A nanobody against a MoaD/ThiS family protein

The nanobody covers a largely hydrophobic patch of beta sheet, with its bordering loops and the edge of a helix, on a MoaD/ThiS family protein from Thermoprotei. Every structure and binding verdict here is a prediction from a modelled interface, with nothing measured.

The target: MNNFIKIKVRYLGSLSIEITSEEEYTFDQEISLRDLLKKLLERHEKLERVISSKGDLKPGYMMFINEIDYQLIGLDYVFKESSEIVIMPISHGGDI

The starting nanobody: EVQLVESGGGLVQAGGSLRLSCVASGIILERKAMAWYRQPPGNERDWVATIFGRSTMYADSVKGRFTVSRDNAKNTLYLQMNSLEPEDTATYYCWDFELEIWGQGTLVTVSS

Numbering is sequential along each chain, not by an antibody scheme. The target's strands present M62, F64, V86 and M88, with R10 alongside. Its loops add L12, G13, the acidic E67 and D69, and I90, H92 and I96, while S14, S16 and I17 are helical. Each step makes one or more swaps in the baseline, the best nanobody so far.

We begin with G53Q in CDR2, where the glycine just grazes the target's E67. This binder is predicted to bind far more weakly than the baseline. It has no reliable placement on the target; perhaps the loop needs glycine's flexibility or small size.

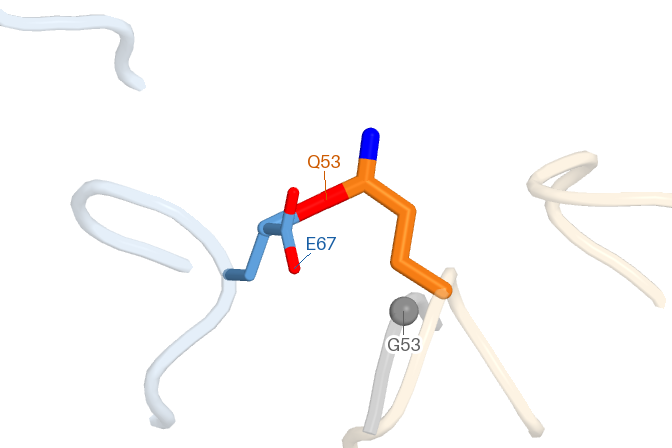
G53Q beside the target's E67, with the old side chain gray, the new one orange and target residues blue. Only one of the repeated predictions is pictured each time, with dashes for its possible hydrogen bonds; the text goes by what most predictions agree on, which may be fewer bonds.

Next come R31Y and F97S. R31 in CDR1 forms a salt bridge with the target's E67, while F97 in CDR3 lies against target residues L12, M62 and M88 and makes a backbone hydrogen bond with G13. The variant is expected to bind much worse, and its position is uncertain. Losing either the charge pair or the aromatic ring could be responsible.

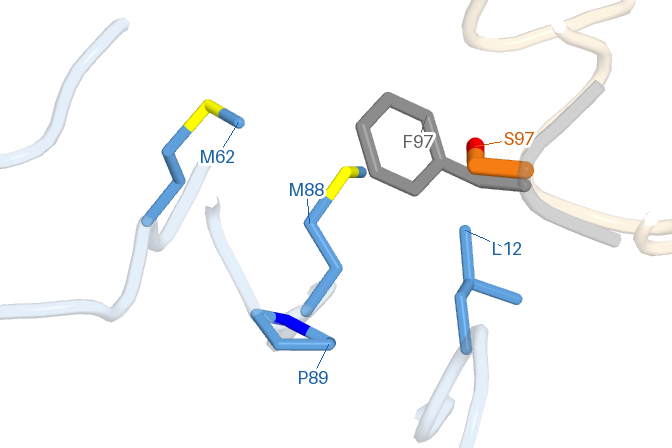
F97S with the target's L12, M62, M88 and P89.

T50S and S55Q both fall in CDR2. T50 touches the target's M62; S55 rests on the target's F64 and hydrogen-bonds to the E67 backbone. The pair seems strongly unfavorable to predicted binding. No dependable arrangement emerges, so the lost methyl at 50 cannot be weighed against the longer chain at 55.

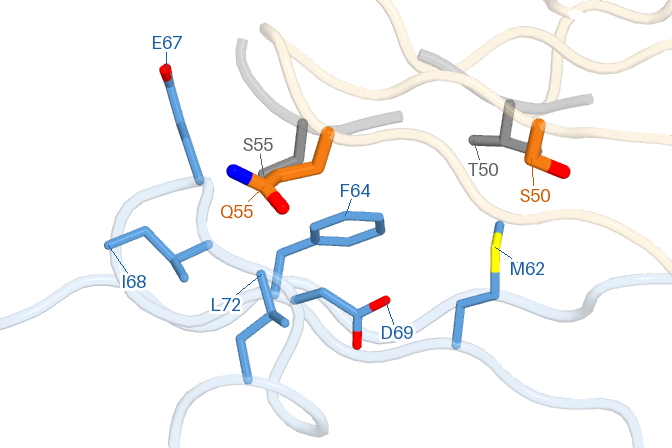
T50S and S55Q with target residues including M62, F64 and E67.

F52I and F97V replace two rings: F52 covers the target's F64, E67 and V86, and F97 its L12, M62 and M88. Computed binding is far weaker than the baseline's, with no settled docking. Shorter, branched side chains may leave the sheet poorly covered, though neither swap is isolated.

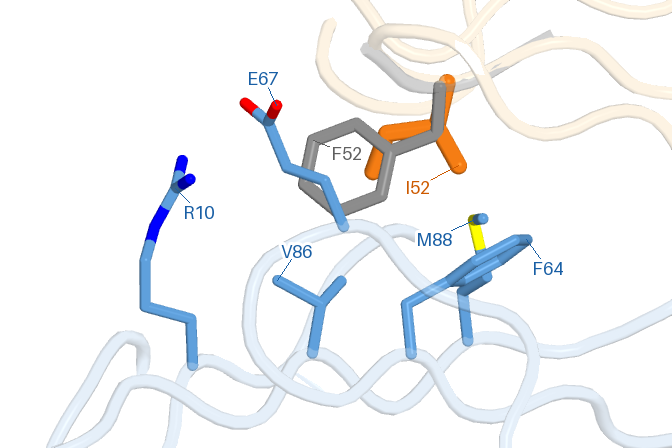
F52I with the target's R10, F64, E67, V86 and M88.

R54Q and S55N alter an arginine that brushes the target's E67 and the serine that meets its F64 and E67. This variant is predicted to bind worse. N55 keeps both of serine's interactions, and Q54 makes no lasting contact. The contacts explain little, although removing a positive charge near an acidic loop may matter.

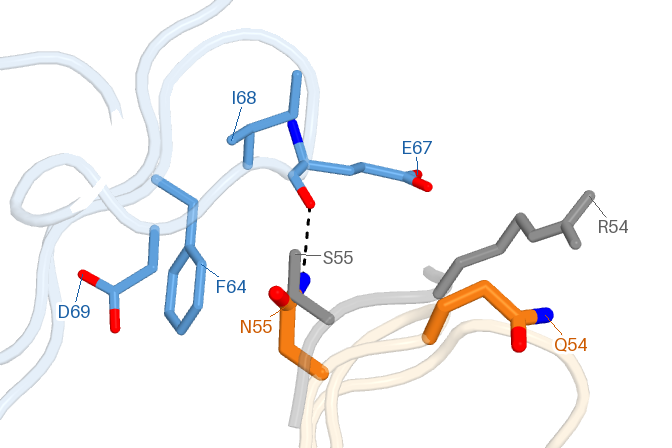
R54Q and S55N with the target's F64, E67, I68 and D69.

G53R returns to the glycine at the fringe of the target's E67. In the model, the swap appears highly unfavorable, leaving no trustworthy binding geometry. Since glutamine and arginine both fail, I suspect crowding or backbone strain more than charge.

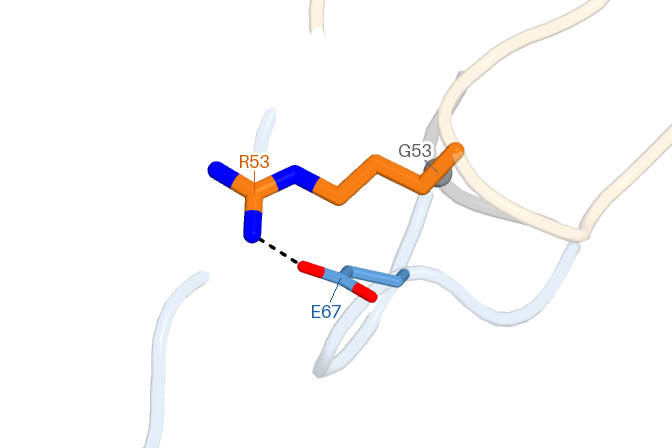
G53R beside the target's E67.

T50V exchanges a hydroxyl for a methyl on the threonine touching the target's M62. This binder is predicted to bind more strongly and becomes the baseline. V50 still meets M62, which gains a contact with the binder's W47 and loses one with its F97. Valine keeps threonine's shape without the polar group, which probably suits a methionine neighbour.

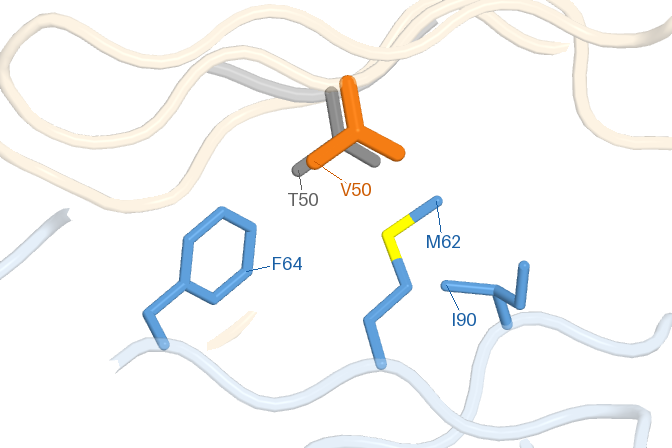
T50V with the target's M62, F64 and I90.

With V50 in place, S55D changes the serine that touches the target's F64 and bonds to the E67 backbone. The variant is expected to bind much worse and cannot be placed reliably. A carboxylate here is plausibly repelled by the target's E67 and D69.

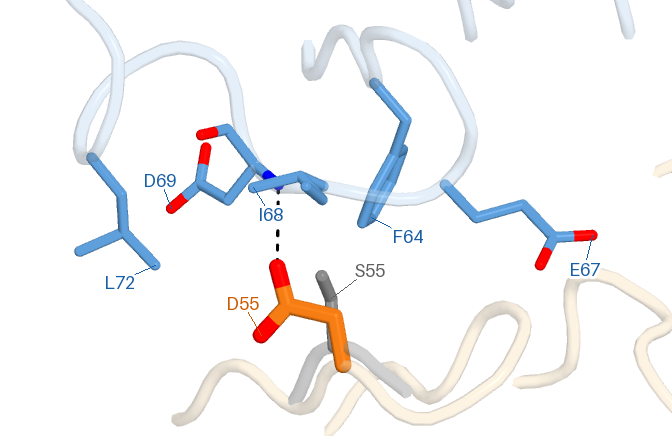
S55D with target residues including F64, E67 and D69.

F52W enlarges the ring lying over the target's F64, E67 and V86. The swap looks very unfavorable to modelled binding. No clear docking remains to inspect, but the indole may be too bulky for a site that accommodates phenylalanine.

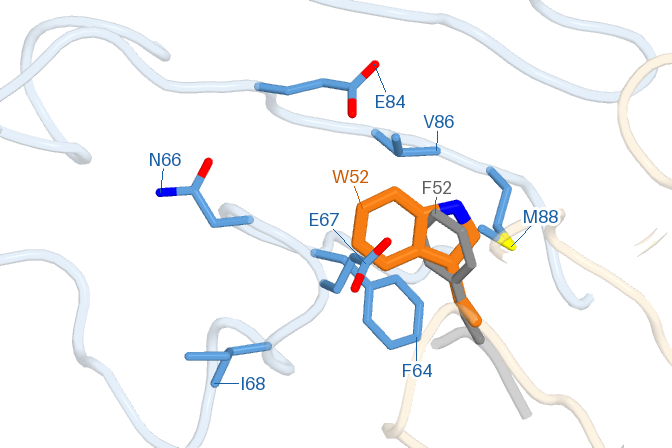
F52W with target residues including F64, E67, V86 and M88.

L29I and M57I come together. L29 in CDR1 has no persistent contact with the target, whereas M57 in CDR2 spans its M62, F64 and D69. Predicted binding is stronger, and both swaps join the baseline. I57 has the same partners, and I29 still has none. A stiffer side chain at 57 or a subtle change in CDR1 might help, but the contacts do not settle it.

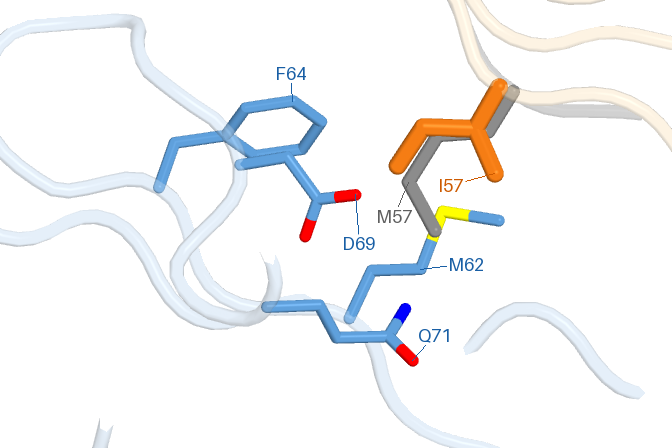
M57I with the target's M62, F64, D69 and Q71.

R31L and S55V put hydrocarbon in place of the arginine paired with the target's E67 and the serine bonded to that residue's backbone. The variant is computed to bind far worse, with no well-defined position. Stripping polar partners from the acidic loop is a likely cause, though either swap could dominate.

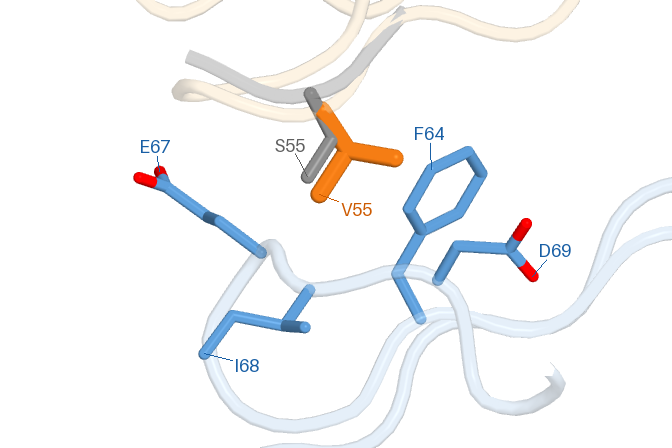
S55V laid onto the earlier design's pose, with the target's F64, E67, I68 and D69.

E100K reverses a charge in CDR3, where the glutamate touches the target's G13 and hydrogen-bonds to the S14 backbone. The swap appears strongly favorable to predicted binding and enters the baseline. K100 keeps the contact with the target's G13, reaches its I17 and hydrogen-bonds to its S16. Elsewhere, the binder's Y37 and W102 pick up the target's I96, and the binder's D46 bonds to the target's H92. Lysine probably suits the helix edge by offering a long hydrocarbon stem and a donor at its tip.

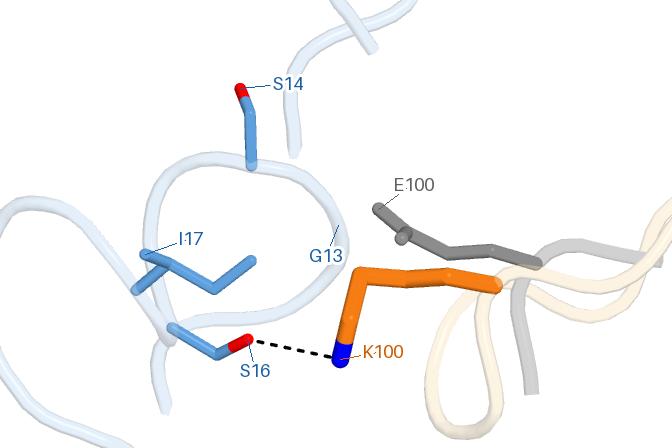
E100K with the target's G13, S14, S16 and I17.

S55D is now tried alongside K100, again replacing the serine against the target's F64 and E67. This binder is predicted to bind far more weakly than the baseline. Its placement is again unresolved, suggesting that gains in CDR3 cannot offset an acid beside the acidic loop.

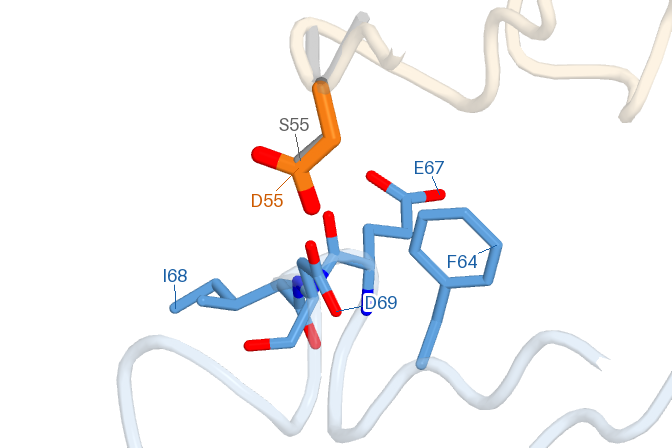
S55D laid onto the earlier design's pose, with the target's F64, E67, I68 and D69.

E98G removes the CDR3 side chain that forms a salt bridge with the target's R10. The variant is expected to bind much worse, and no convincing complex forms in the model. The lost charge pair is the simplest explanation, although glycine may also loosen the loop.

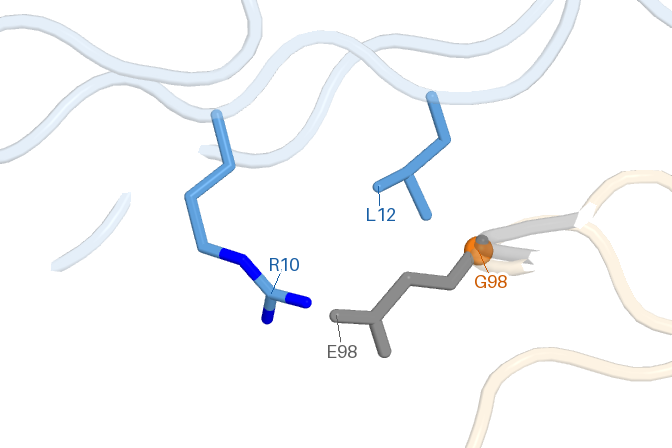
E98G laid onto the earlier design's pose, with the target's R10 and L12.

S55M puts a long, flexible side chain where serine meets the target's F64 and the E67 backbone. It seems inconsequential for predicted binding, so serine stays. M55 gives up the hydrogen bond but lies against the target's F64, I68, D69 and L72, while the binder's D46 lets go of the target's H92. The added packing may roughly repay those losses.

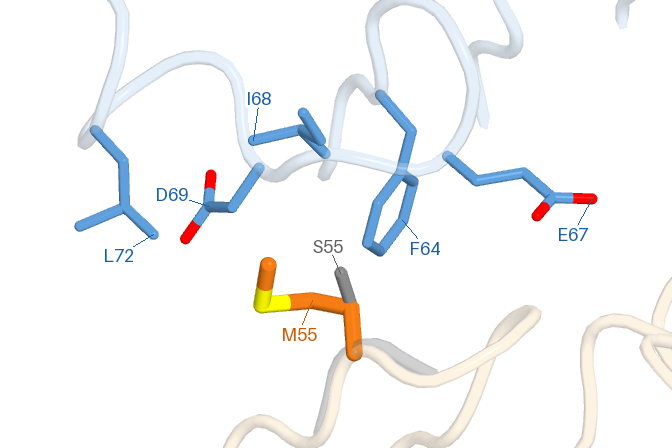
S55M with the target's F64, E67, I68, D69 and L72.

S55Y gives the same position, next to the target's F64 and E67, an aromatic ring. Modelled binding is far weaker than the baseline's. Y55 touches the target's F64 and D69 and trades the E67 hydrogen bond for one with D69. Those contacts do not explain so large a drop; perhaps a rigid ring cannot adapt as methionine does.

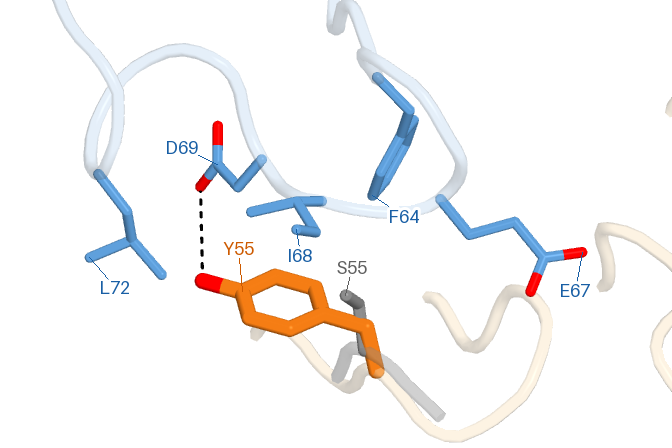
S55Y with the target's F64, E67, I68, D69 and L72.

R31K and E98R alter the residues that form salt bridges with the target's E67 and R10, respectively. The variant is predicted to bind much worse and has no reliable orientation. Lysine keeps its position's charge, whereas R98 would face another arginine, so repulsion is plausible, but neither swap is tested alone.

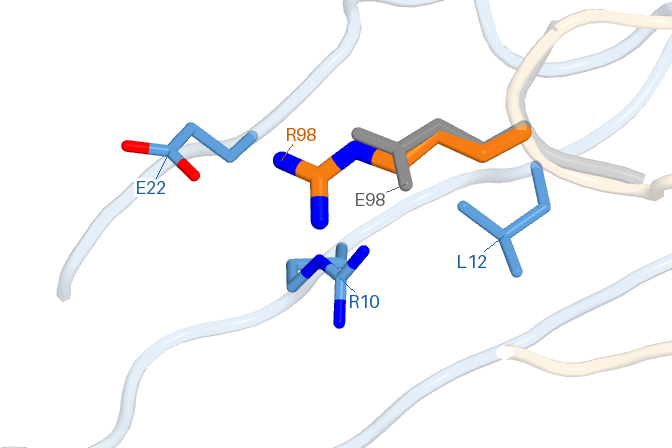
E98R laid onto the earlier design's pose, with the target's R10, L12 and E22.

I57V trims a carbon from the isoleucine over the target's M62, F64 and D69. This appears to make little difference to computed binding, and the baseline keeps I57. Valine reaches the same partners, so that carbon seems dispensable. The binder's D46 again parts from the target's H92, suggesting that this contact is not essential.

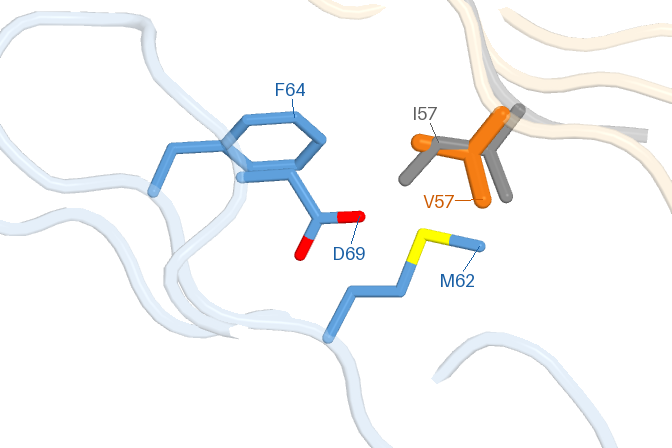
I57V with the target's M62, F64 and D69.

The best design overall carries L29I, T50V, M57I and E100K. It is predicted to bind far better than the start, through a confidently modelled interface.

Its sequence: EVQLVESGGGLVQAGGSLRLSCVASGIIIERKAMAWYRQPPGNERDWVAVIFGRSTIYADSVKGRFTVSRDNAKNTLYLQMNSLEPEDTATYYCWDFELKIWGQGTLVTVSS

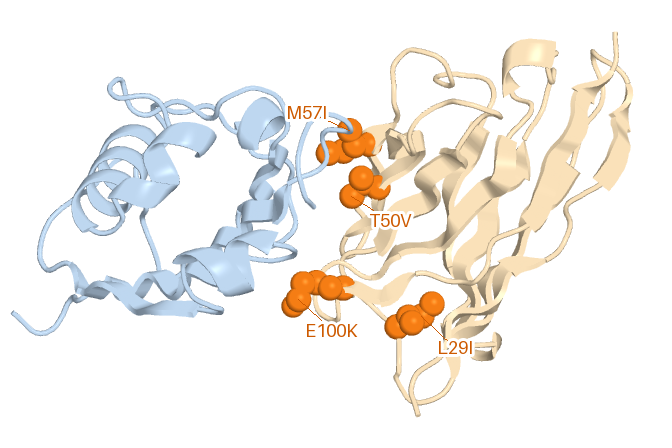
The whole final complex, with the target pale blue, the binder pale orange and side chains that differ from the start as orange spheres.

The predictions favor a well-fitted hydrophobic centre with complementary charges at its edges. In the binder, that means phenylalanines at 52 and 97 over the target's sheet, valine at 50 against the target's M62, and isoleucine or valine at 57, supported by A33 and the framework's Y37, W47 and W102. At the rim, they favor the binder's R31 opposite the target's E67, its E98 opposite the target's R10, and its K100 along the target's S16 and I17. Binder position 53 fares best as glycine, and 55 accepts serine or methionine.

They disfavor long side chains at binder position 53, tryptophan at 52, aspartate or tyrosine at 55, and loss of the acid at 98. Replacing R31 or shrinking either phenylalanine also looks risky, though that evidence comes only from paired swaps.